Client: My target is a phosphocarrier protein from Alphaproteobacteria: MPVSNTSMSPATFWADDGTAGIVDRNSPDTPKTPGAPARQVTIVNRRGLHARASAAFARAAGAFRAEITVAKDDMSVPATSIMGLMMLGAARGDSIRLEATGDDAEAALVALETLVTERFGESE

The starting design is an antibody Fv: VH: EVQLVQSGAEVKKPGSSVKVSCKASGGNFRDYTISWVRQAPGQGLEWMGGIYLLFMFANYAQKFQGRVTITADESTSTAYMELSSLRSEDTAVYYCAREKDGEDDYGASWGQGTLVTVSS VL: NFMLTQPHSVSESPGKTVTISCTRSSGSIWSYYVYWYQQRPGSAPTTVIYRSSKRPSGVPDRFSGSIDSSSNSASLTISGLKTEDEADYYCQSDDSRRHIQVFGGGTKLTVL

Predicted complex (target, then binder):
Amino acid sequence: MPVSNTSMSPATFWADDGTAGIVDRNSPDTPKTPGAPARQVTIVNRRGLHARASAAFARAAGAFRAEITVAKDDMSVPATSIMGLMMLGAARGDSIRLEATGDDAEAALVALETLVTERFGESE
Amino acid sequence: EVQLVQSGAEVKKPGSSVKVSCKASGGNFRDYTISWVRQAPGQGLEWMGGIYLLFMFANYAQKFQGRVTITADESTSTAYMELSSLRSEDTAVYYCAREKDGEDDYGASWGQGTLVTVSS
Amino acid sequence: NFMLTQPHSVSESPGKTVTISCTRSSGSIWSYYVYWYQQRPGSAPTTVIYRSSKRPSGVPDRFSGSIDSSSNSASLTISGLKTEDEADYYCQSDDSRRHIQVFGGGTKLTVL
């Protein structure tokens, strides 16, 4: 039996389902918007969300006062999780969906989309 | 100058386990990926798995899933590969290889290899 | 998973040019870098081509790597063939969606 002791339980990777919502217990004023800001972004760098690109994405996401999720297929992960981003398996030509809430939500989405479209600074 | 120095040859009985070490020098340890590749006598190279040292994430070839464990110790700059439930067909030279991704990728550097012999 | 298929052996005379092919069974050969390794008997492999077409420092410019998207293959070309080029040659590529690597079956180059 392969993998009998190798558990990929949701608790190991994800403590919750990764659902993004407009929930703000600790911000003084978060305007209520109809639906969370979101963007569909296509991966264009040759290596896709490999380790270095995932680290750059997570670092950029962490610089904003926003809670950001990244989804592909049936999986949704926090934008600040390098392991989660890699496990999406997003390769060149794949689309990912970014959703954000918080004070910096729209700025974060713009910055992250730009990072992706500029190929994470990679030459191809 | 990058050097990968592996542990010495081992002779094992079927059903046992082996753990091979790979000590890396040069550069920042966490900037690399270390792969384990084996080569049975007279055969080609076969990727077993690797570890992204940036966040200690290991991934494995399907053939070895459940039998191989790849780990690393940043404090000693050493990666490890442990293969369990050994069979005679696991007799091979086991290599570690180190590489970066991105613009600093100049191809892999290889360890000297470790012969593991599993007597039938 | 995908496979990389190489000819089992090739041979050619000193001074001539040899090309070793590496065909990818699924996914675009262009989308994922190809690496070429030389392995002499009794020795560890060494890199002769990285990122599909680049040479590490110290590898002679008579070694070149290329990609052909129409045949979904990579090629290692060795011109001005020398007897010391006699070795096994492996291509390797990856699948960044699954974070796995795959080696070709290897090609024995004989220089006669």

How does it sit?

Consultant: Every structure and binding effect here is inferred by computation rather than observed. Binder residues are marked heavy or light and numbered sequentially along each chain; unmarked residues are the target's.

Heavy Tyr52, Phe55 and Phe57 cover a helical patch including the target's Ala51, Ile82, Met83 and Met86. The acidic heavy CDR3 loop meets Arg47, His50, Arg52 and Ser123, while the light chain reaches Arg46, Met86, Arg92, Asp94 and Glu124.

Client: Light Trp30 rests against Arg92, and its backbone hydrogen-bonds to Arg46. Does the light Trp30 to Asp variant lose or gain affinity?

Consultant: It gains a great deal of predicted affinity and becomes the working design. Light Asp30 forms salt bridges and backbone hydrogen bonds with both arginines. A carboxylate probably suits this positive patch better than a bulky neutral ring.

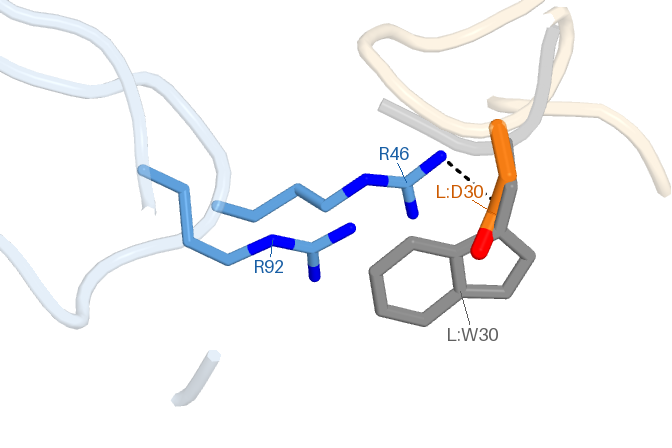
Light Trp30 to Asp beside Arg46 and Arg92, with the old binder laid onto the new pose: old side chain gray, new one orange, target residues blue. Each close-up shows one of several predicted models, with close polar atoms joined by dashes; some don't hold up in repeat predictions, and the text doesn't count them.

Client: Heavy Asp105 forms a salt bridge with Arg47. Does heavy Asp105 to Gln leave binding unchanged?

Consultant: No, predicted binding goes down sharply. The glutamine hardly reaches Arg47, the pose shifts, and light Asp30 loses its bridge to Arg46. The charge likely helps anchor this target loop.

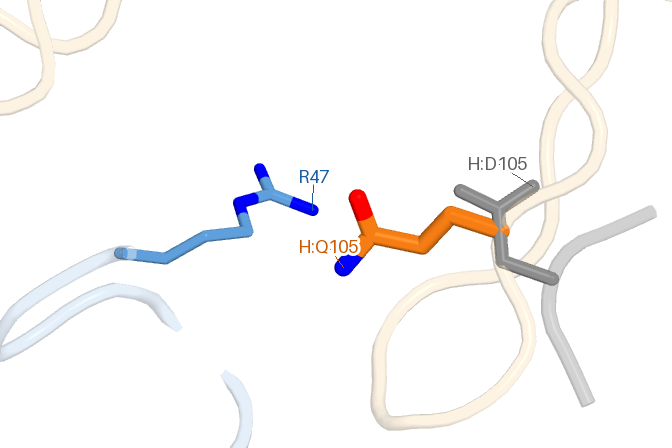
Heavy Asp105 to Gln beside Arg47.

Client: Light His99 lies against Met86 and hydrogen-bonds to its backbone. Assume light His99 to Phe is introduced. Is binding predicted to drop?

Consultant: Yes, steeply, and no reliable pose emerges. Phenylalanine keeps a ring but cannot make that hydrogen bond, which may explain the loss.

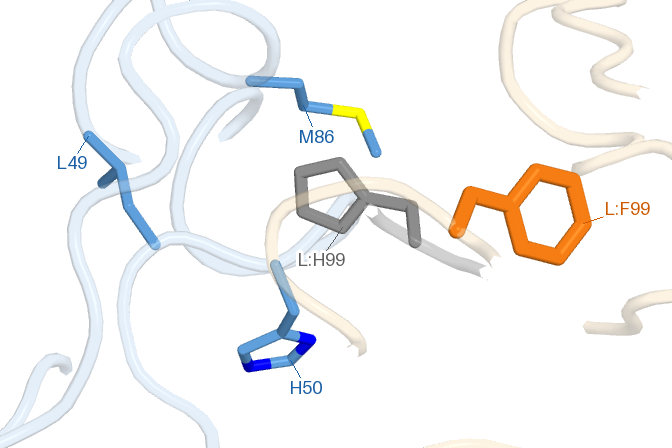
Light His99 to Phe, laid onto the earlier pose, with Leu49, His50 and Met86.

Client: Heavy Asp101 touches Arg47, hydrogen-bonds to His50 and pairs with Arg52. Does heavy Asp101 to Gln lose or gain affinity?

Consultant: It loses heavily in the prediction, and the binder's placement becomes uncertain. In this working design, the salt bridge to Arg52 may be hard to spare.

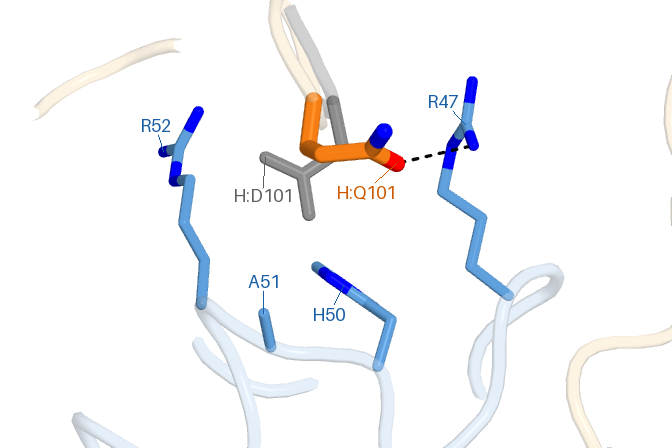
Heavy Asp101 to Gln with Arg47, His50 and Arg52.

Client: Heavy Phe57 leans on Met83. Does heavy Phe57 to Arg leave binding unchanged?

Consultant: No, modelled binding falls a long way, with no dependable pose. A charged side chain is probably a poor partner for nonpolar methionine.

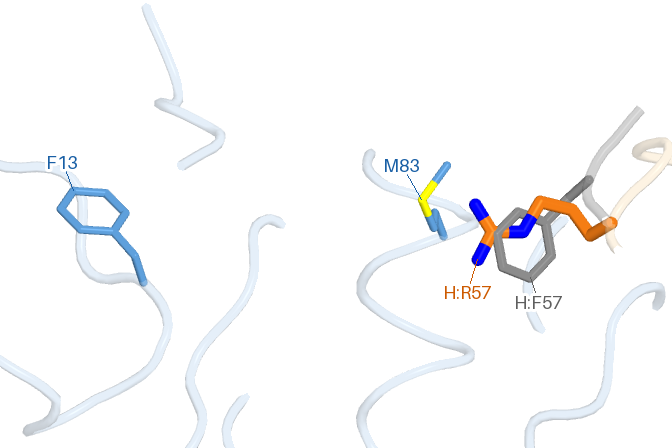
Heavy Phe57 to Arg with Phe13 and Met83.

Client: Heavy Tyr52 covers Ala51 and Met86. With heavy Tyr52 to Val, is binding predicted to drop?

Consultant: Yes, by a lot, and the complex has no clear arrangement. Valine presumably cannot replace the ring's broad packing surface.

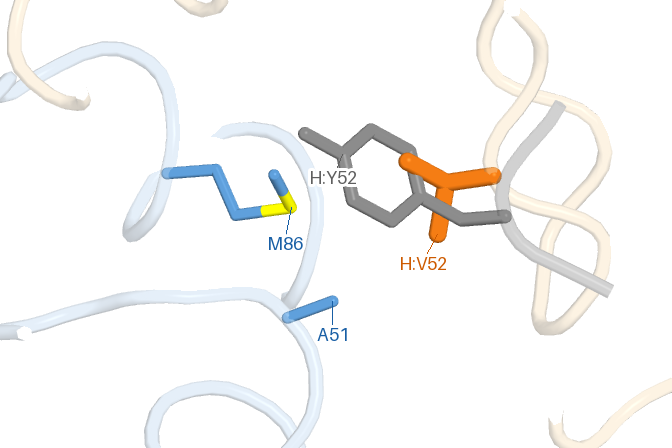
Heavy Tyr52 to Val with Ala51 and Met86.

Client: Back to light His99 and its hold on Met86: does light His99 to Arg lose or gain affinity?

Consultant: It loses much of its predicted affinity and cannot be placed reliably. Arginine can donate hydrogen bonds, but it is long and charged. Taken with the phenylalanine result, this suggests a need for histidine's compact, polar ring.

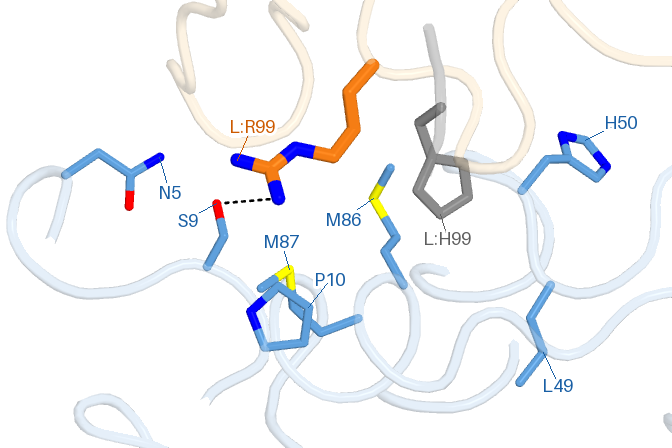
Light His99 to Arg with target residues including Leu49, His50, Met86 and Met87.

Client: Does heavy Asp101 to Thr, at the contact with Arg47, His50 and Arg52, leave binding unchanged?

Consultant: No, computed binding drops sharply, leaving the pose unsettled. A hydroxyl apparently cannot stand in for the carboxylate in this design.

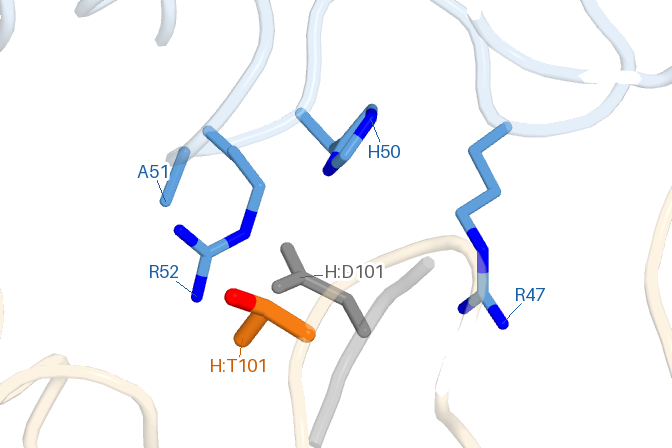
Heavy Asp101 to Thr, laid onto the earlier pose, with Arg47, His50 and Arg52.

Client: Light Arg97 touches Gly89 and Ala91 and bridges to Asp94, but sits near the like charge of Lys72. Assuming light Arg97 to Phe, is binding predicted to drop?

Consultant: Yes, greatly, with no trustworthy pose. Losing the salt bridge probably outweighs any relief from repulsion by Lys72.

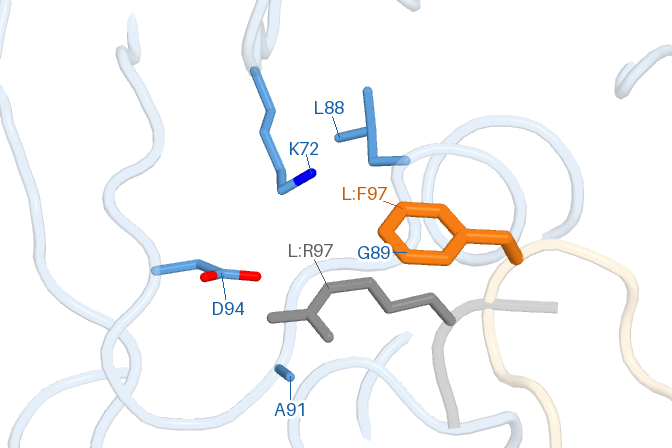
Light Arg97 to Phe with Lys72, Gly89, Ala91 and Asp94.

Client: Does heavy Asp101 to Val, replacing the partner of His50 and Arg52, lose or gain affinity?

Consultant: It loses by a wide predicted margin, and its placement is unresolved. Valine's side chain offers neither charge nor hydrogen bonds, likely a poor match for this polar site.

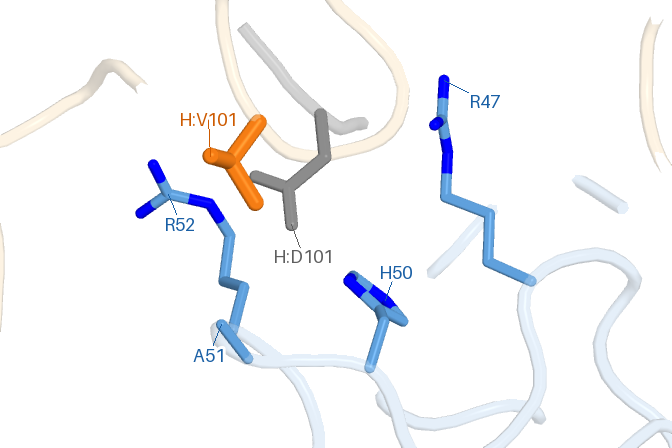
Heavy Asp101 to Val, laid onto the earlier pose, with Arg47, His50 and Arg52.

Client: Light Ser52 only grazes Arg46. Does light Ser52 to Asp leave binding unchanged?

Consultant: No, predicted binding goes up, and the substitution joins the working design. Light Asp52 forms a salt bridge with Arg46, a plausible source of the gain. There is a trade, though: the pose shifts, light Asp30 loses both salt bridges, and light Arg51 loses one with Glu124.

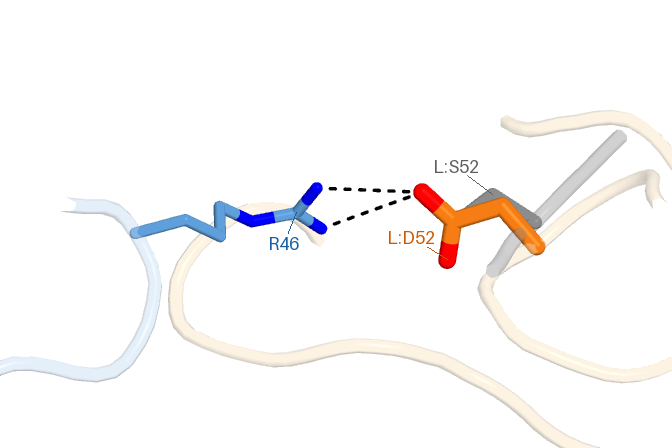
Light Ser52 to Asp beside Arg46.

Client: Heavy Glu103 lies along Glu122 and Ser123, hydrogen-bonding to the serine's side chain and backbone. Assume heavy Glu103 to Asp is introduced. Is binding predicted to drop?

Consultant: No, it's predicted to rise, so this is carried forward too. Aspartate keeps the same contacts, and light Arg51 regains its bridge to Glu124. The shorter side chain may let the target's tail settle more comfortably.

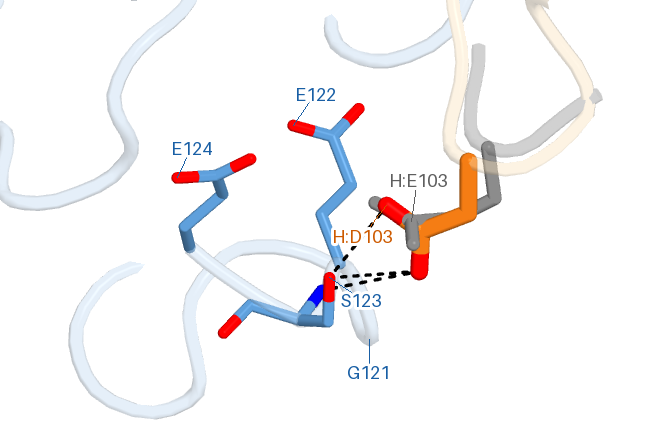
Heavy Glu103 to Asp with Glu122, Ser123 and Glu124.

Client: Heavy Asp101 now bonds to Arg47 and His50 through its backbone, while its side chain engages His50 and Arg52. Does heavy Asp101 to Gln lose or gain affinity relative to this working design?

Consultant: Neither: predicted affinity is about level, and the aspartate stays. Glutamine makes little contact with those residues, but the backbone of heavy Asp31 picks up a hydrogen bond to Arg52. The two intervening substitutions may make the interface less dependent on this position, though neither can be singled out.

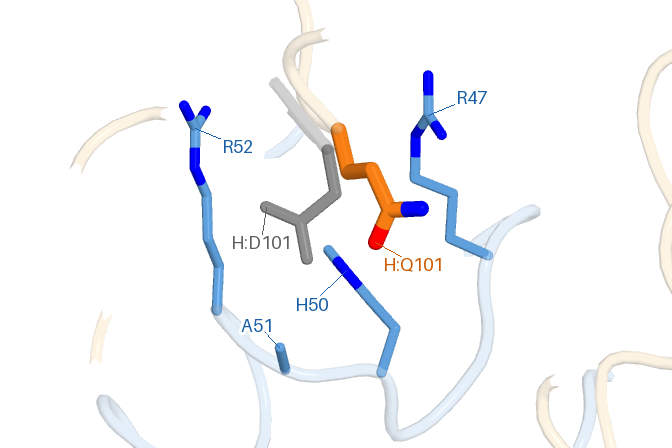
Heavy Asp101 to Gln with Arg47, His50, Ala51 and Arg52.

Client: Light Ser96 just brushes Arg47 and Ala91. Does light Ser96 to Asp leave binding unchanged?

Consultant: No, expected binding goes far down. The aspartate forms no bridge with Arg47, the pose shifts, and heavy Asp101 loses its backbone hydrogen bonds and its bridge to Arg52. The added charge seems to disturb the interface without finding a partner.

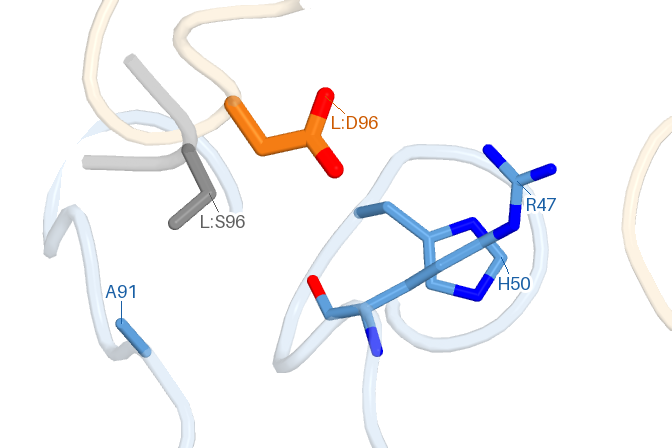
Light Ser96 to Asp with Arg47, His50 and Ala91.

Client: Heavy Tyr52 still rests on Ala51 and Met86. With heavy Tyr52 to Ile, is binding predicted to drop?

Consultant: Yes, steeply. Isoleucine touches both residues, but heavy Asp101 and heavy Gly102 lose backbone hydrogen bonds to the target. As with valine, a smaller branched side chain may fail to seat the binder as the ring does.

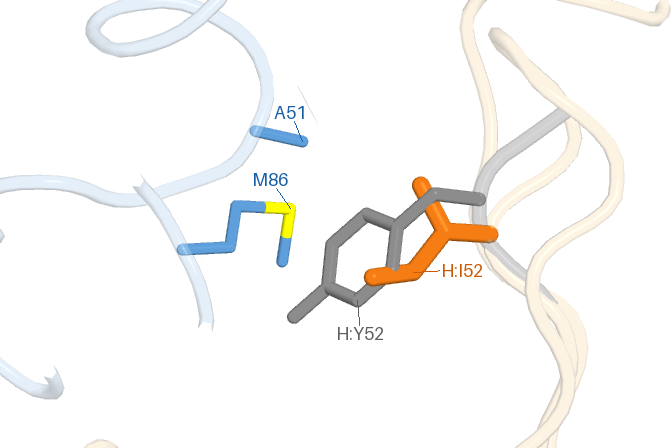
Heavy Tyr52 to Ile with Ala51 and Met86.

Client: Which variant ranks highest overall?

Consultant: The one combining light Trp30 to Asp, light Ser52 to Asp and heavy Glu103 to Asp, predicted to bind far better than the start: VH: EVQLVQSGAEVKKPGSSVKVSCKASGGNFRDYTISWVRQAPGQGLEWMGGIYLLFMFANYAQKFQGRVTITADESTSTAYMELSSLRSEDTAVYYCAREKDGDDDYGASWGQGTLVTVSS VL: NFMLTQPHSVSESPGKTVTISCTRSSGSIDSYYVYWYQQRPGSAPTTVIYRDSKRPSGVPDRFSGSIDSSSNSASLTISGLKTEDEADYYCQSDDSRRHIQVFGGGTKLTVL

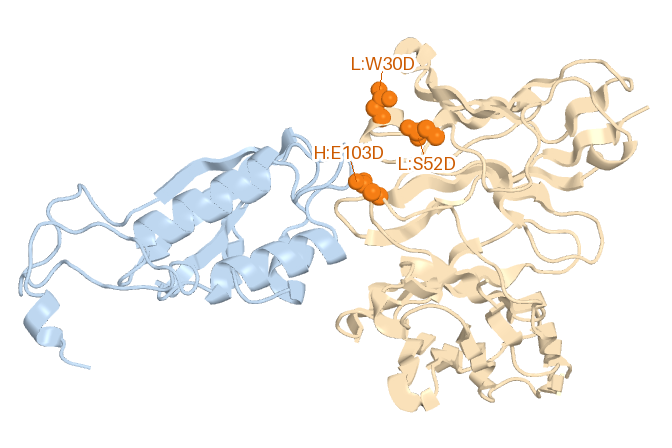
The whole final complex, target pale blue and binder pale orange, with side chains that differ from the start as orange spheres.

Client: What does this target want from a binder?

Consultant: The predictions favor well-placed aspartates facing its arginines: light 30 near Arg46 and Arg92, light 52 at Arg46, heavy 105 at Arg47 and heavy 101 at Arg52. At heavy 103, beside Ser123, they prefer aspartate to glutamate. They also favor aromatic rings at heavy 52 and 57 over the methionine patch, which heavy Phe55 shares although no variant tests it. Light His99 supplies a compact donor for the Met86 backbone, and light Arg97 a positive partner for Asp94.

They argue against trading those rings for branched or charged side chains, replacing light His99 or light Arg97, and adding an unpaired acid at light 96. Neutralizing heavy 105 or 101 is also best avoided, although glutamine at heavy 101 is tolerated in the final design.